# Editing a minibinder against a Rhodospirillales hemerythrin family protein

A tryptophan, the only one in the target sequence, lies on a helix beside a glutamate and a short way from the sole cysteine. This mostly helical site on a hemerythrin family protein from Rhodospirillales faced the strands and loops of an 82-residue minibinder. All structures and binding effects described here were computed, and none was measured.

Target sequence: MKDFSLGEAGLTGYRTLDGEHHVQIDLLSAFSRVASGAQEGGDLDEIFDRLVEYTKVHFASEQMLMRLYQYPRFDEHVVDHERTIERLEDLRQALARADETQARAVAADLKEWIIAHICSADLMLGQYLVRLGVGPG

Starting binder: LIERIRREIAEFLAEAKGGYPPWRRFRARRGSRIANVAAVVEDGEVTFTLIHRGEAEREVVPYSEAEDYLEEIREFLRRALQ

Structure prediction before any mutation:
């Protein structure tokens, strides 16, 4: 069981999404701890790669749910996903340049962006799915 | 900055009464300090989420009371950006 970093404020009410959000937030937190020097021995590039891969899988899962259940705001939600991917690319570039100050700034912005996405676009999607009573919950 | 964000939230609430858009995010940055407010309108309620330093606080209020809650949001932004 993964610890919640957002508490109840980050729950959509749809368990599949909520579980995936916990993993995503844990990866963001692990990246932040290693990037800030608060955790020794971490491989920053490896954690970043895990974050990118998990985020893409999570977004694909959400998009599949949205298509399956004809979510009316699919296009708007995909734009948010694209904006998140852009921020991940900004972080990749900061890491490649070894610009620690920019990497920390971009990572902080990305974390805030992802939390805000969970608490708005994903909350709306989760409420839609719960109201329909579909999927594993 | 803070008064602009408050005005933007009030404008969103007025627009959302017509049913679109059902959610919006509001972002404030002062240097390295970042605060976000997320607002979702559903079934006559507004869910506000106040986001700062990777933490979030949620409040669900009836739509009719949402403008009164804007003062709490102003207070949050003041603390977060100080």
């Amino acid at each position: 069981m993964k610890d919640f970093s957002l508490g109840e404020a980050g729950l959509t009410g749809y368990r599949t999404l909520d579980g995936e959000h916990h993993v995503q937030i844990d990866l963001l937190s692990a990246f932040s701890r290693v990037a800030s020097g608060a955790q020794e021995g971490g491989d920053l590039d490896e954690i970043f790669d895990r974050l990118v891969e998990y985020t893409k899988v999570h977004f694909a899962s959400e998009q599949m749910l949205m298509r399956l259940y004809q979510y009316p705001r699919f296009d708007e939600h995909v734009v948010d996903h694209e904006r998140t991917i852009e921020r991940l690319e900004d972080l990749r570039q900061a890491l490649a340049r070894a610009d620690e100050t920019q990497a920390r700034a971009v990572a902080a912005d990305l974390k805030e962006w992802i939390i805000a996405h969970i608490c708005s676009a994903d909350l709306m999607l989760g409420q839609y799915l719960v109201r329909l009573g579909v999927g594993p919950g | 900055l803070i008064e602009r964000i408050r005005r933007e939230i009030a404008e969103f609430l007025a627009e959302a009464k017509g049913g679109y858009p059902p959610w919006r995010r509001f972002r404030a940055r002062r240097g390295s300090r970042i605060a976000n407010v997320a607002a979702v309108v559903e079934d006559g309620e507004v869910t506000f989420t106040l986001i700062h330093r990777g933490e979030a606080e949620r409040e669900v209020v009836p739509y009719s009371e949402a403008e009164d809650y804007l003062e709490e949001i102003r207070e949050f932004l003041r603390r977060a950006l100080q």

A script made each design by editing the current lead, initially the starting binder, and each was compared with that lead. Below, spelled-out residues belong to the binder, and three-letter names denote the target's unless marked otherwise.

## 1. Positions 52 and 58

The first design changed histidine 52 to glutamine and arginine 58 to tyrosine. The histidine only grazed Glu112, while the arginine, on strand 4, hydrogen-bonded to the backbone of Ala9 and Leu11 and lay against Ala9 and Leu123. Computed binding went down. The glutamine remained peripheral, and the tyrosine rested on Glu8 and Ala9 without those hydrogen bonds, whose loss was the likelier cause.

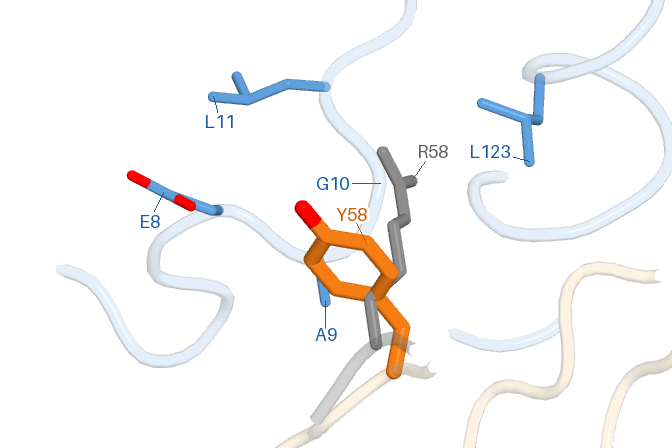
Arginine 58 to tyrosine near Glu8, Ala9, Leu11 and Leu123, with the old side chain gray, the new one orange and target residues blue. In every panel, a dashed line is a polar contact in that particular model; the text goes by what most predictions agree on, which may be fewer bonds.

## 2. Positions 38, 56 and 57

Alanine 38, which sat against Cys119 on strand 2, went to phenylalanine. Alanine 56 to isoleucine and glutamate 57 to phenylalanine altered two residues that brushed Ala9. This design was predicted to bind much more weakly. It could not be placed reliably on the target, so crowding by the added bulk remained only a guess.

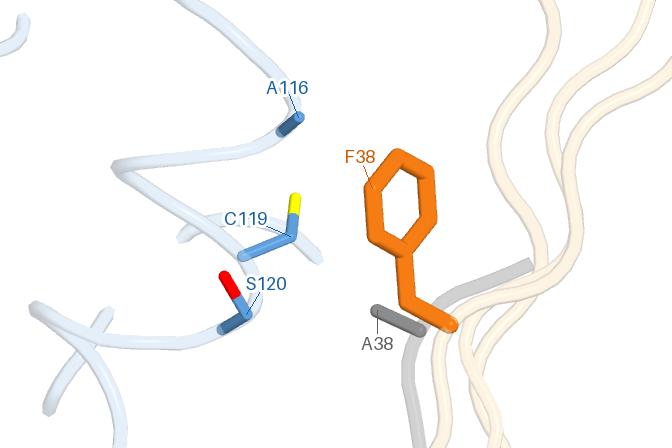
Alanine 38 to phenylalanine, with Ala116, Cys119 and Ser120.

## 3. Position 36

The single edit was asparagine 36 to tyrosine, on strand 2, where the asparagine hydrogen-bonded to Glu112 and touched Ala116. Computed binding went up, and this became the current lead. The tyrosine lay across Glu112, Trp113 and Ala116 and hydrogen-bonded to Asp109. Its ring probably covered more of the helix while its hydroxyl supplied a polar partner for the carboxylate.

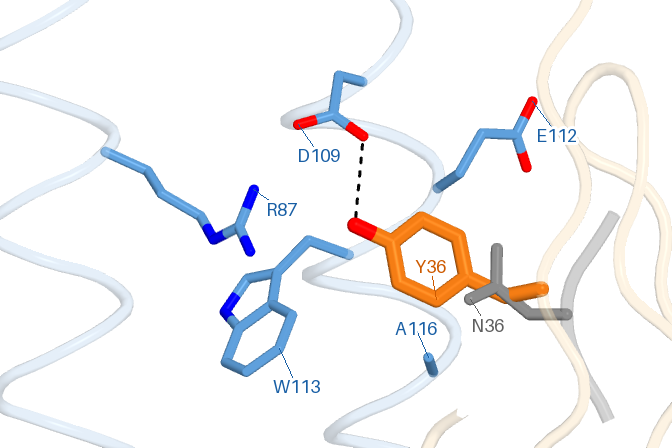
Asparagine 36 to tyrosine, with Asp109, Glu112, Trp113 and Ala116.

## 4. Positions 47 and 51

On strand 3, threonine 47 to isoleucine replaced a contact with Leu123, and isoleucine 51 to leucine replaced one with Glu112, Ile115 and Ala116. Predicted binding fell sharply. Both new residues kept the same partners, and although contacts with Ala108 and Met124 disappeared elsewhere, the size of the drop was not explained.

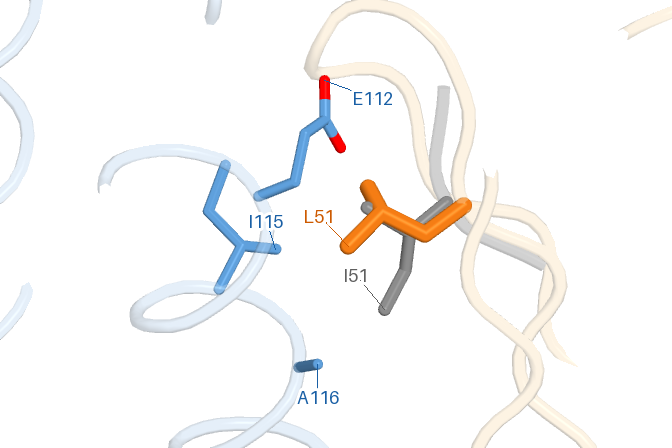
Isoleucine 51 to leucine, with Glu112, Ile115 and Ala116.

## 5. Positions 27, 40 and 53

This design combined arginine 27 to valine, valine 40 to leucine and arginine 53 to lysine. The old residues had, respectively, a salt bridge to Asp109, packing against Ser120 and a backbone hydrogen bond to Glu112. Computed binding was far weaker. Valine 27 had no lasting contact, the leucine shifted to Leu123 and Met124, and the lysine kept the backbone bond. The missing salt bridge was one plausible cause.

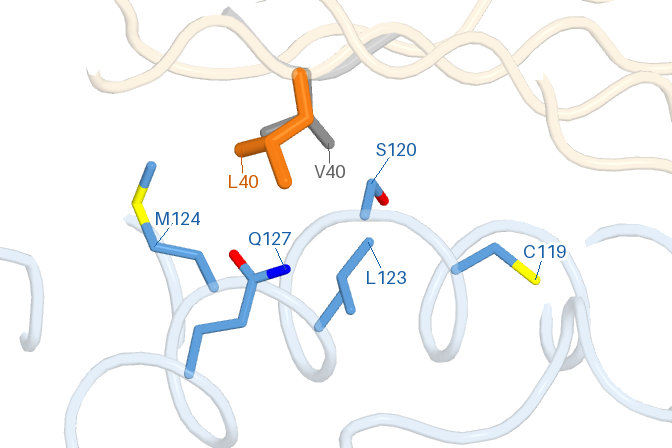
Valine 40 to leucine, with Ser120, Leu123 and Met124.

## 6. Positions 27 and 53

Arginine 27 to isoleucine replaced the strand 1 partner of Asp109, while arginine 53 to lysine again altered the loop bonded to Glu112. The pair was predicted to bind much more weakly. The isoleucine scarcely reached Asp109, and the loop's bond survived. This again suggested a need for positive charge at 27, although both designs also carried lysine 53.

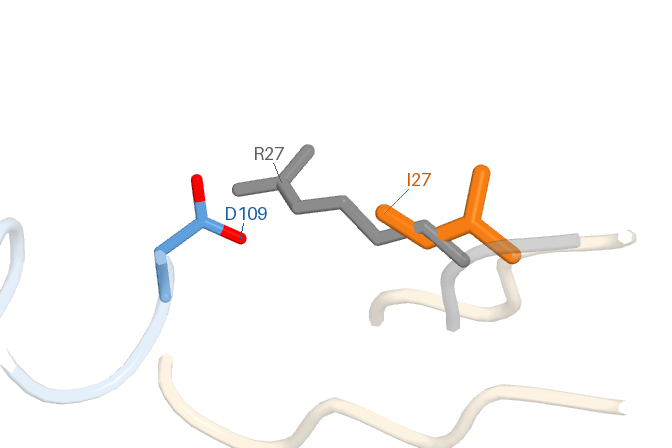
Arginine 27 to isoleucine, beside Asp109.

## 7. Position 53

Arginine 53, with its backbone hydrogen bond to Glu112, was changed to asparagine alone. Computed binding was essentially unchanged, and the current lead was retained. The bond persisted, as expected of a main-chain interaction, so the arginine's charge appeared dispensable.

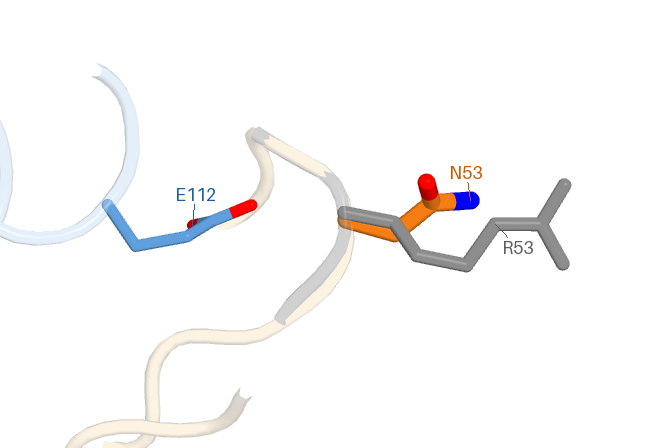
Arginine 53 to asparagine, beside Glu112.

## 8. Positions 19, 40 and 41

The edits were glycine 19 to glutamate, valine 40 to aspartate and valine 41 to phenylalanine. The glycine made a backbone hydrogen bond with Arg73, valine 40 met Ser120, and valine 41 skimmed Met124. Predicted binding dropped steeply. The glutamate lost touch with the target, the phenylalanine hardly reached Arg73, and the binder's Tyr20 left Glu76. The aspartate lay against Met124, a nonpolar neighbor probably ill suited to its charge.

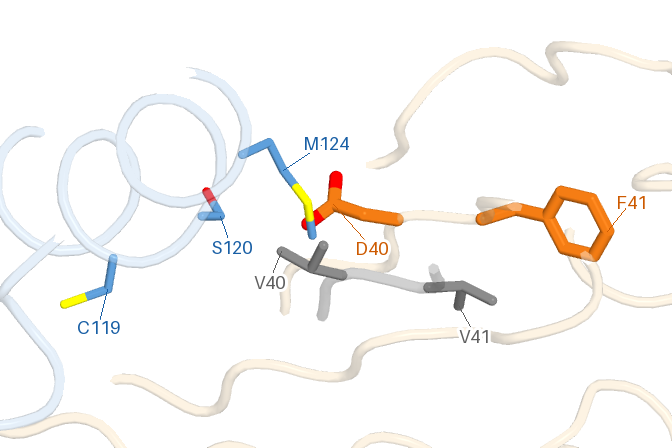
Valine 40 to aspartate and valine 41 to phenylalanine, with Cys119, Ser120 and Met124.

## 9. Positions 42, 52 and 58

Glutamate 42, salt-bridged to Arg131, went to aspartate, and histidine 52, at the margin of Glu112, to asparagine. Arginine 58 to glutamate reversed the charge facing the backbone of Ala9 and Leu11. A large loss of binding was predicted. The first two positions kept their contacts, but glutamate 58 only brushed Ala9 and Gly10. A carboxylate cannot donate hydrogen bonds to backbone carbonyls, which may account for the loss.

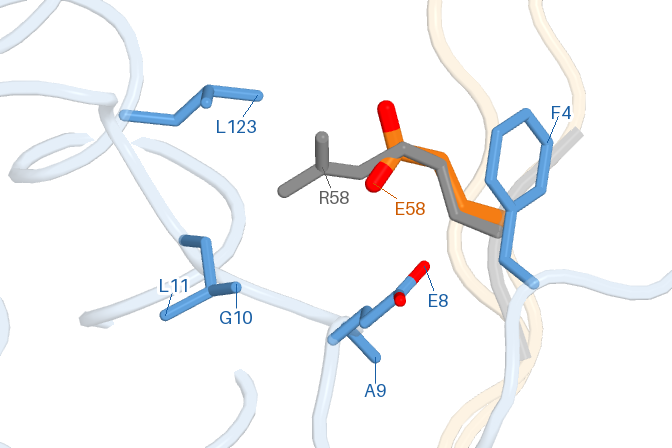
Arginine 58 to glutamate, with Ala9, Gly10, Leu11 and Leu123.

## 10. Positions 36, 47 and 56

Tyrosine 36 to isoleucine replaced the ring spanning Asp109 to Ala116. With it came threonine 47 to lysine, at Leu123, and alanine 56 to valine, at the fringe of the interface. Computed binding went down markedly. The isoleucine lost Asp109 and Trp113, and the lysine barely met Leu123. These losses may have outweighed the valine's new packing on Ala9 and Cys119.

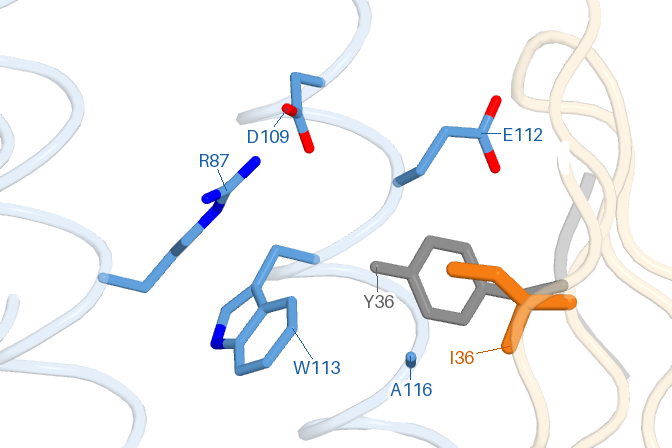
Tyrosine 36 to isoleucine, with Asp109, Glu112, Trp113 and Ala116.

## 11. Positions 23, 56 and 57

Tryptophan 23 to phenylalanine altered a strand 1 residue touching Arg73, Glu76, His77, Ser120, Ala121 and Met124. Alanine 56 to leucine and glutamate 57 to asparagine altered two marginal neighbors of Ala9. The design was predicted to bind more weakly. The leucine reached Ala9 and Ile115, and the asparagine made no lasting contact. The phenylalanine retained only Ser120 and Ala121, suggesting it was too small to bridge the site.

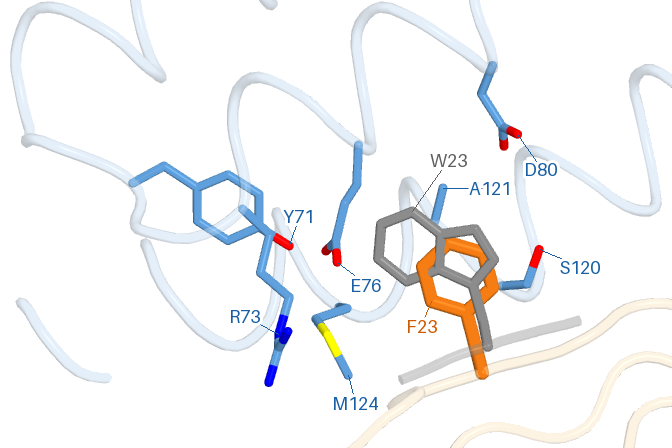
Tryptophan 23 to phenylalanine, with Arg73, Glu76, Ser120, Ala121 and Met124.

## 12. Positions 19 and 47

Glycine 19, bonded through its backbone to Arg73, went to tyrosine, and threonine 47, resting on Leu123, to aspartate. Computed binding declined substantially. The tyrosine found no steady partner, the aspartate only grazed Leu123 and Gln127, and the binder's Arg58 lost its bond to Leu11. Charge may suit position 47 poorly, but the earlier isoleucine design also had much weaker predicted binding, so hydrophobicity alone was no explanation.

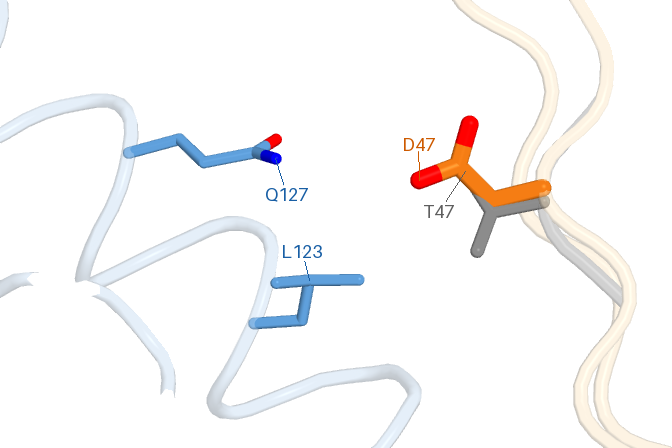
Threonine 47 to aspartate, with Leu123 and Gln127.

## 13. Positions 22, 49 and 55

This design carried proline 22 to alanine, threonine 49 to serine and glutamate 55 to asparagine. The proline lay against Arg73 and Met124, the threonine against Cys119, and the glutamate had no consistent partner. Tighter binding was predicted, and all three edits entered the current lead.

The serine kept Cys119, while the alanine and asparagine made only glancing contacts. The binder's Pro21 gained a backbone hydrogen bond to Arg73 and packing on Met124, as its Gly19 and Tyr20 let go of Arg73 and Glu76. A resettled loop may have helped, but no edit was tested alone.

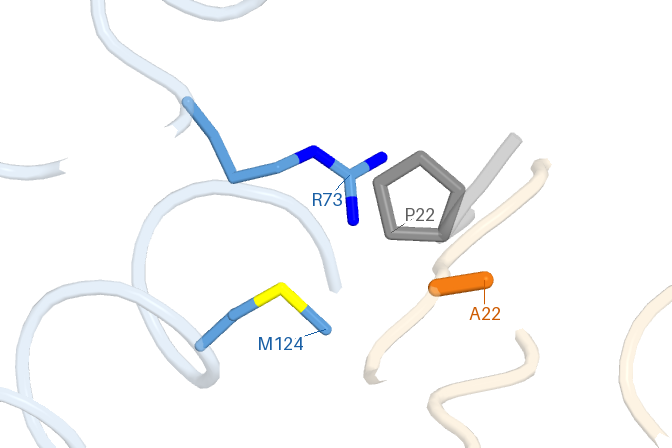
Proline 22 to alanine, with Arg73 and Met124.

## 14. Position 27

Arginine 27, paired with Asp109 but also near the like-charged Arg87, was changed to lysine. Computed binding stayed about level, and the arginine was kept. The lysine preserved the salt bridge without the close approach to Arg87. Together with the valine and isoleucine designs, this suggested that charge mattered more than which basic residue supplied it.

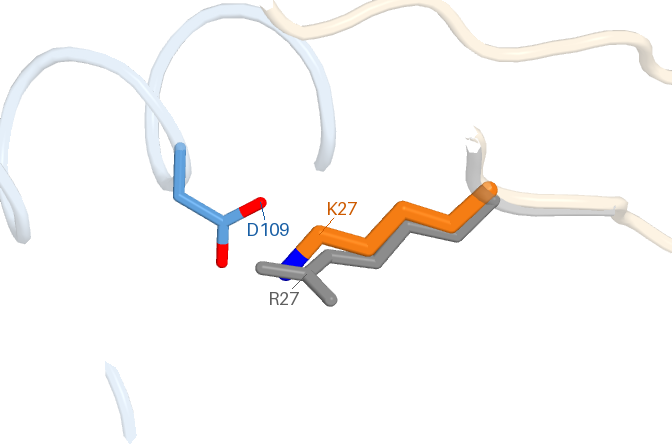
Arginine 27 to lysine, beside Asp109.

## 15. Positions 25 and 58

Arginine 25 to glycine removed a side chain that paired with Asp80, hydrogen-bonded to Ser120 and lay along Trp113, Ala116 and His117. Arginine 58 to lysine replaced the hydrogen-bond donor to the backbone of Glu8, Ala9 and Leu11. Predicted binding was far weaker. The glycine made no steady contact, and the lysine merely rested on Ala9. Either loss could have been responsible, though lysine's charge alone did not reproduce arginine's backbone bonds.

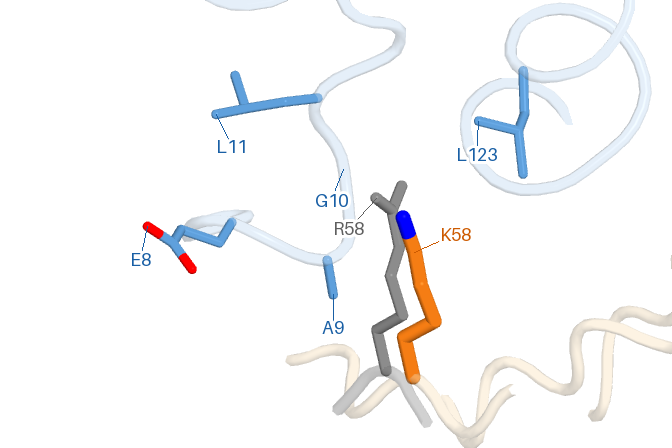
Arginine 58 to lysine, with Glu8, Ala9, Leu11 and Leu123.

## 16. Positions 20 and 38

Tyrosine 20, by then without a steady target contact, went to proline, and alanine 38, against Cys119, to threonine. Computed binding went up, making this the current lead. The threonine settled against Ala116 and Ser120, while the binder's Arg25 released Ser120 and the proline stayed clear of the target. Threonine may have filled a space too tight for phenylalanine, or proline may have stiffened the loop.

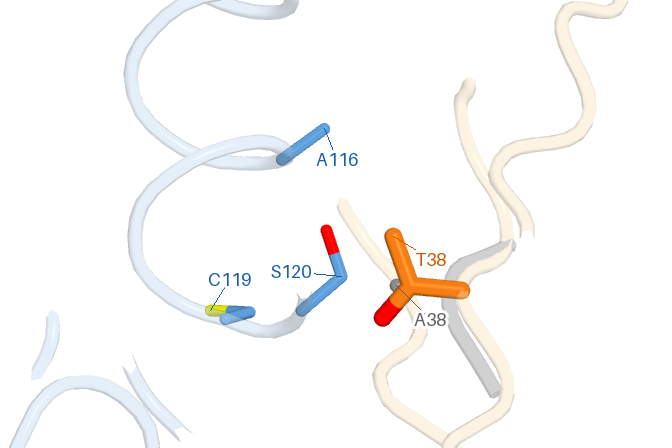
Alanine 38 to threonine, with Ala116, Cys119 and Ser120.

## The final design and the target's preferences

Design 16 was the best overall, with a confidently modelled interface and much tighter predicted binding than the start. It carried Pro20, Ala22, Tyr36, Thr38, Ser49 and Asn55 as its edited binder residues.

Final binder: LIERIRREIAEFLAEAKGGPPAWRRFRARRGSRIAYVTAVVEDGEVTFSLIHRGNAEREVVPYSEAEDYLEEIREFLRRALQ

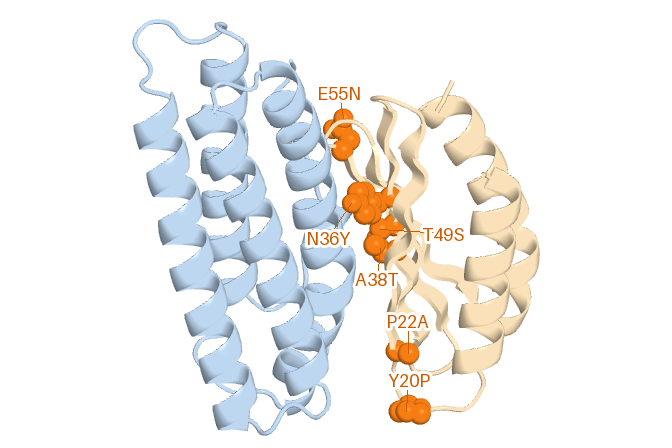
The final complex, with the target pale blue, the binder pale orange and side chains that differ from the start as orange spheres.

The predictions favored two aromatic anchors. Tyrosine 36, the only gain traced to a single edit, covered Trp113 and bonded to Asp109, while tryptophan 23 reached from Glu76 to Met124. Around them, the favored charges were arginine 25 for Asp80, arginine or lysine at 27 for Asp109, and an acid at 42 for Arg131. Arginine 58 alone, of the residues tried there, bonded to the backbone of Ala9 and Leu11.

Along the helix from Glu112 to Leu123, the predictions favored compact, uncharged side chains: threonine 38, valine 40, threonine 47, serine 49 and isoleucine 51. Position 53 bound through its backbone and tolerated asparagine. Judging from combined edits, the changes to avoid were smaller side chains at 23, 25 or 36, loss of charge at 27, replacement of arginine 58, a large ring at 38 and charge at 40 or 47. Even mild hydrophobic swaps along this helix accompanied much weaker computed binding.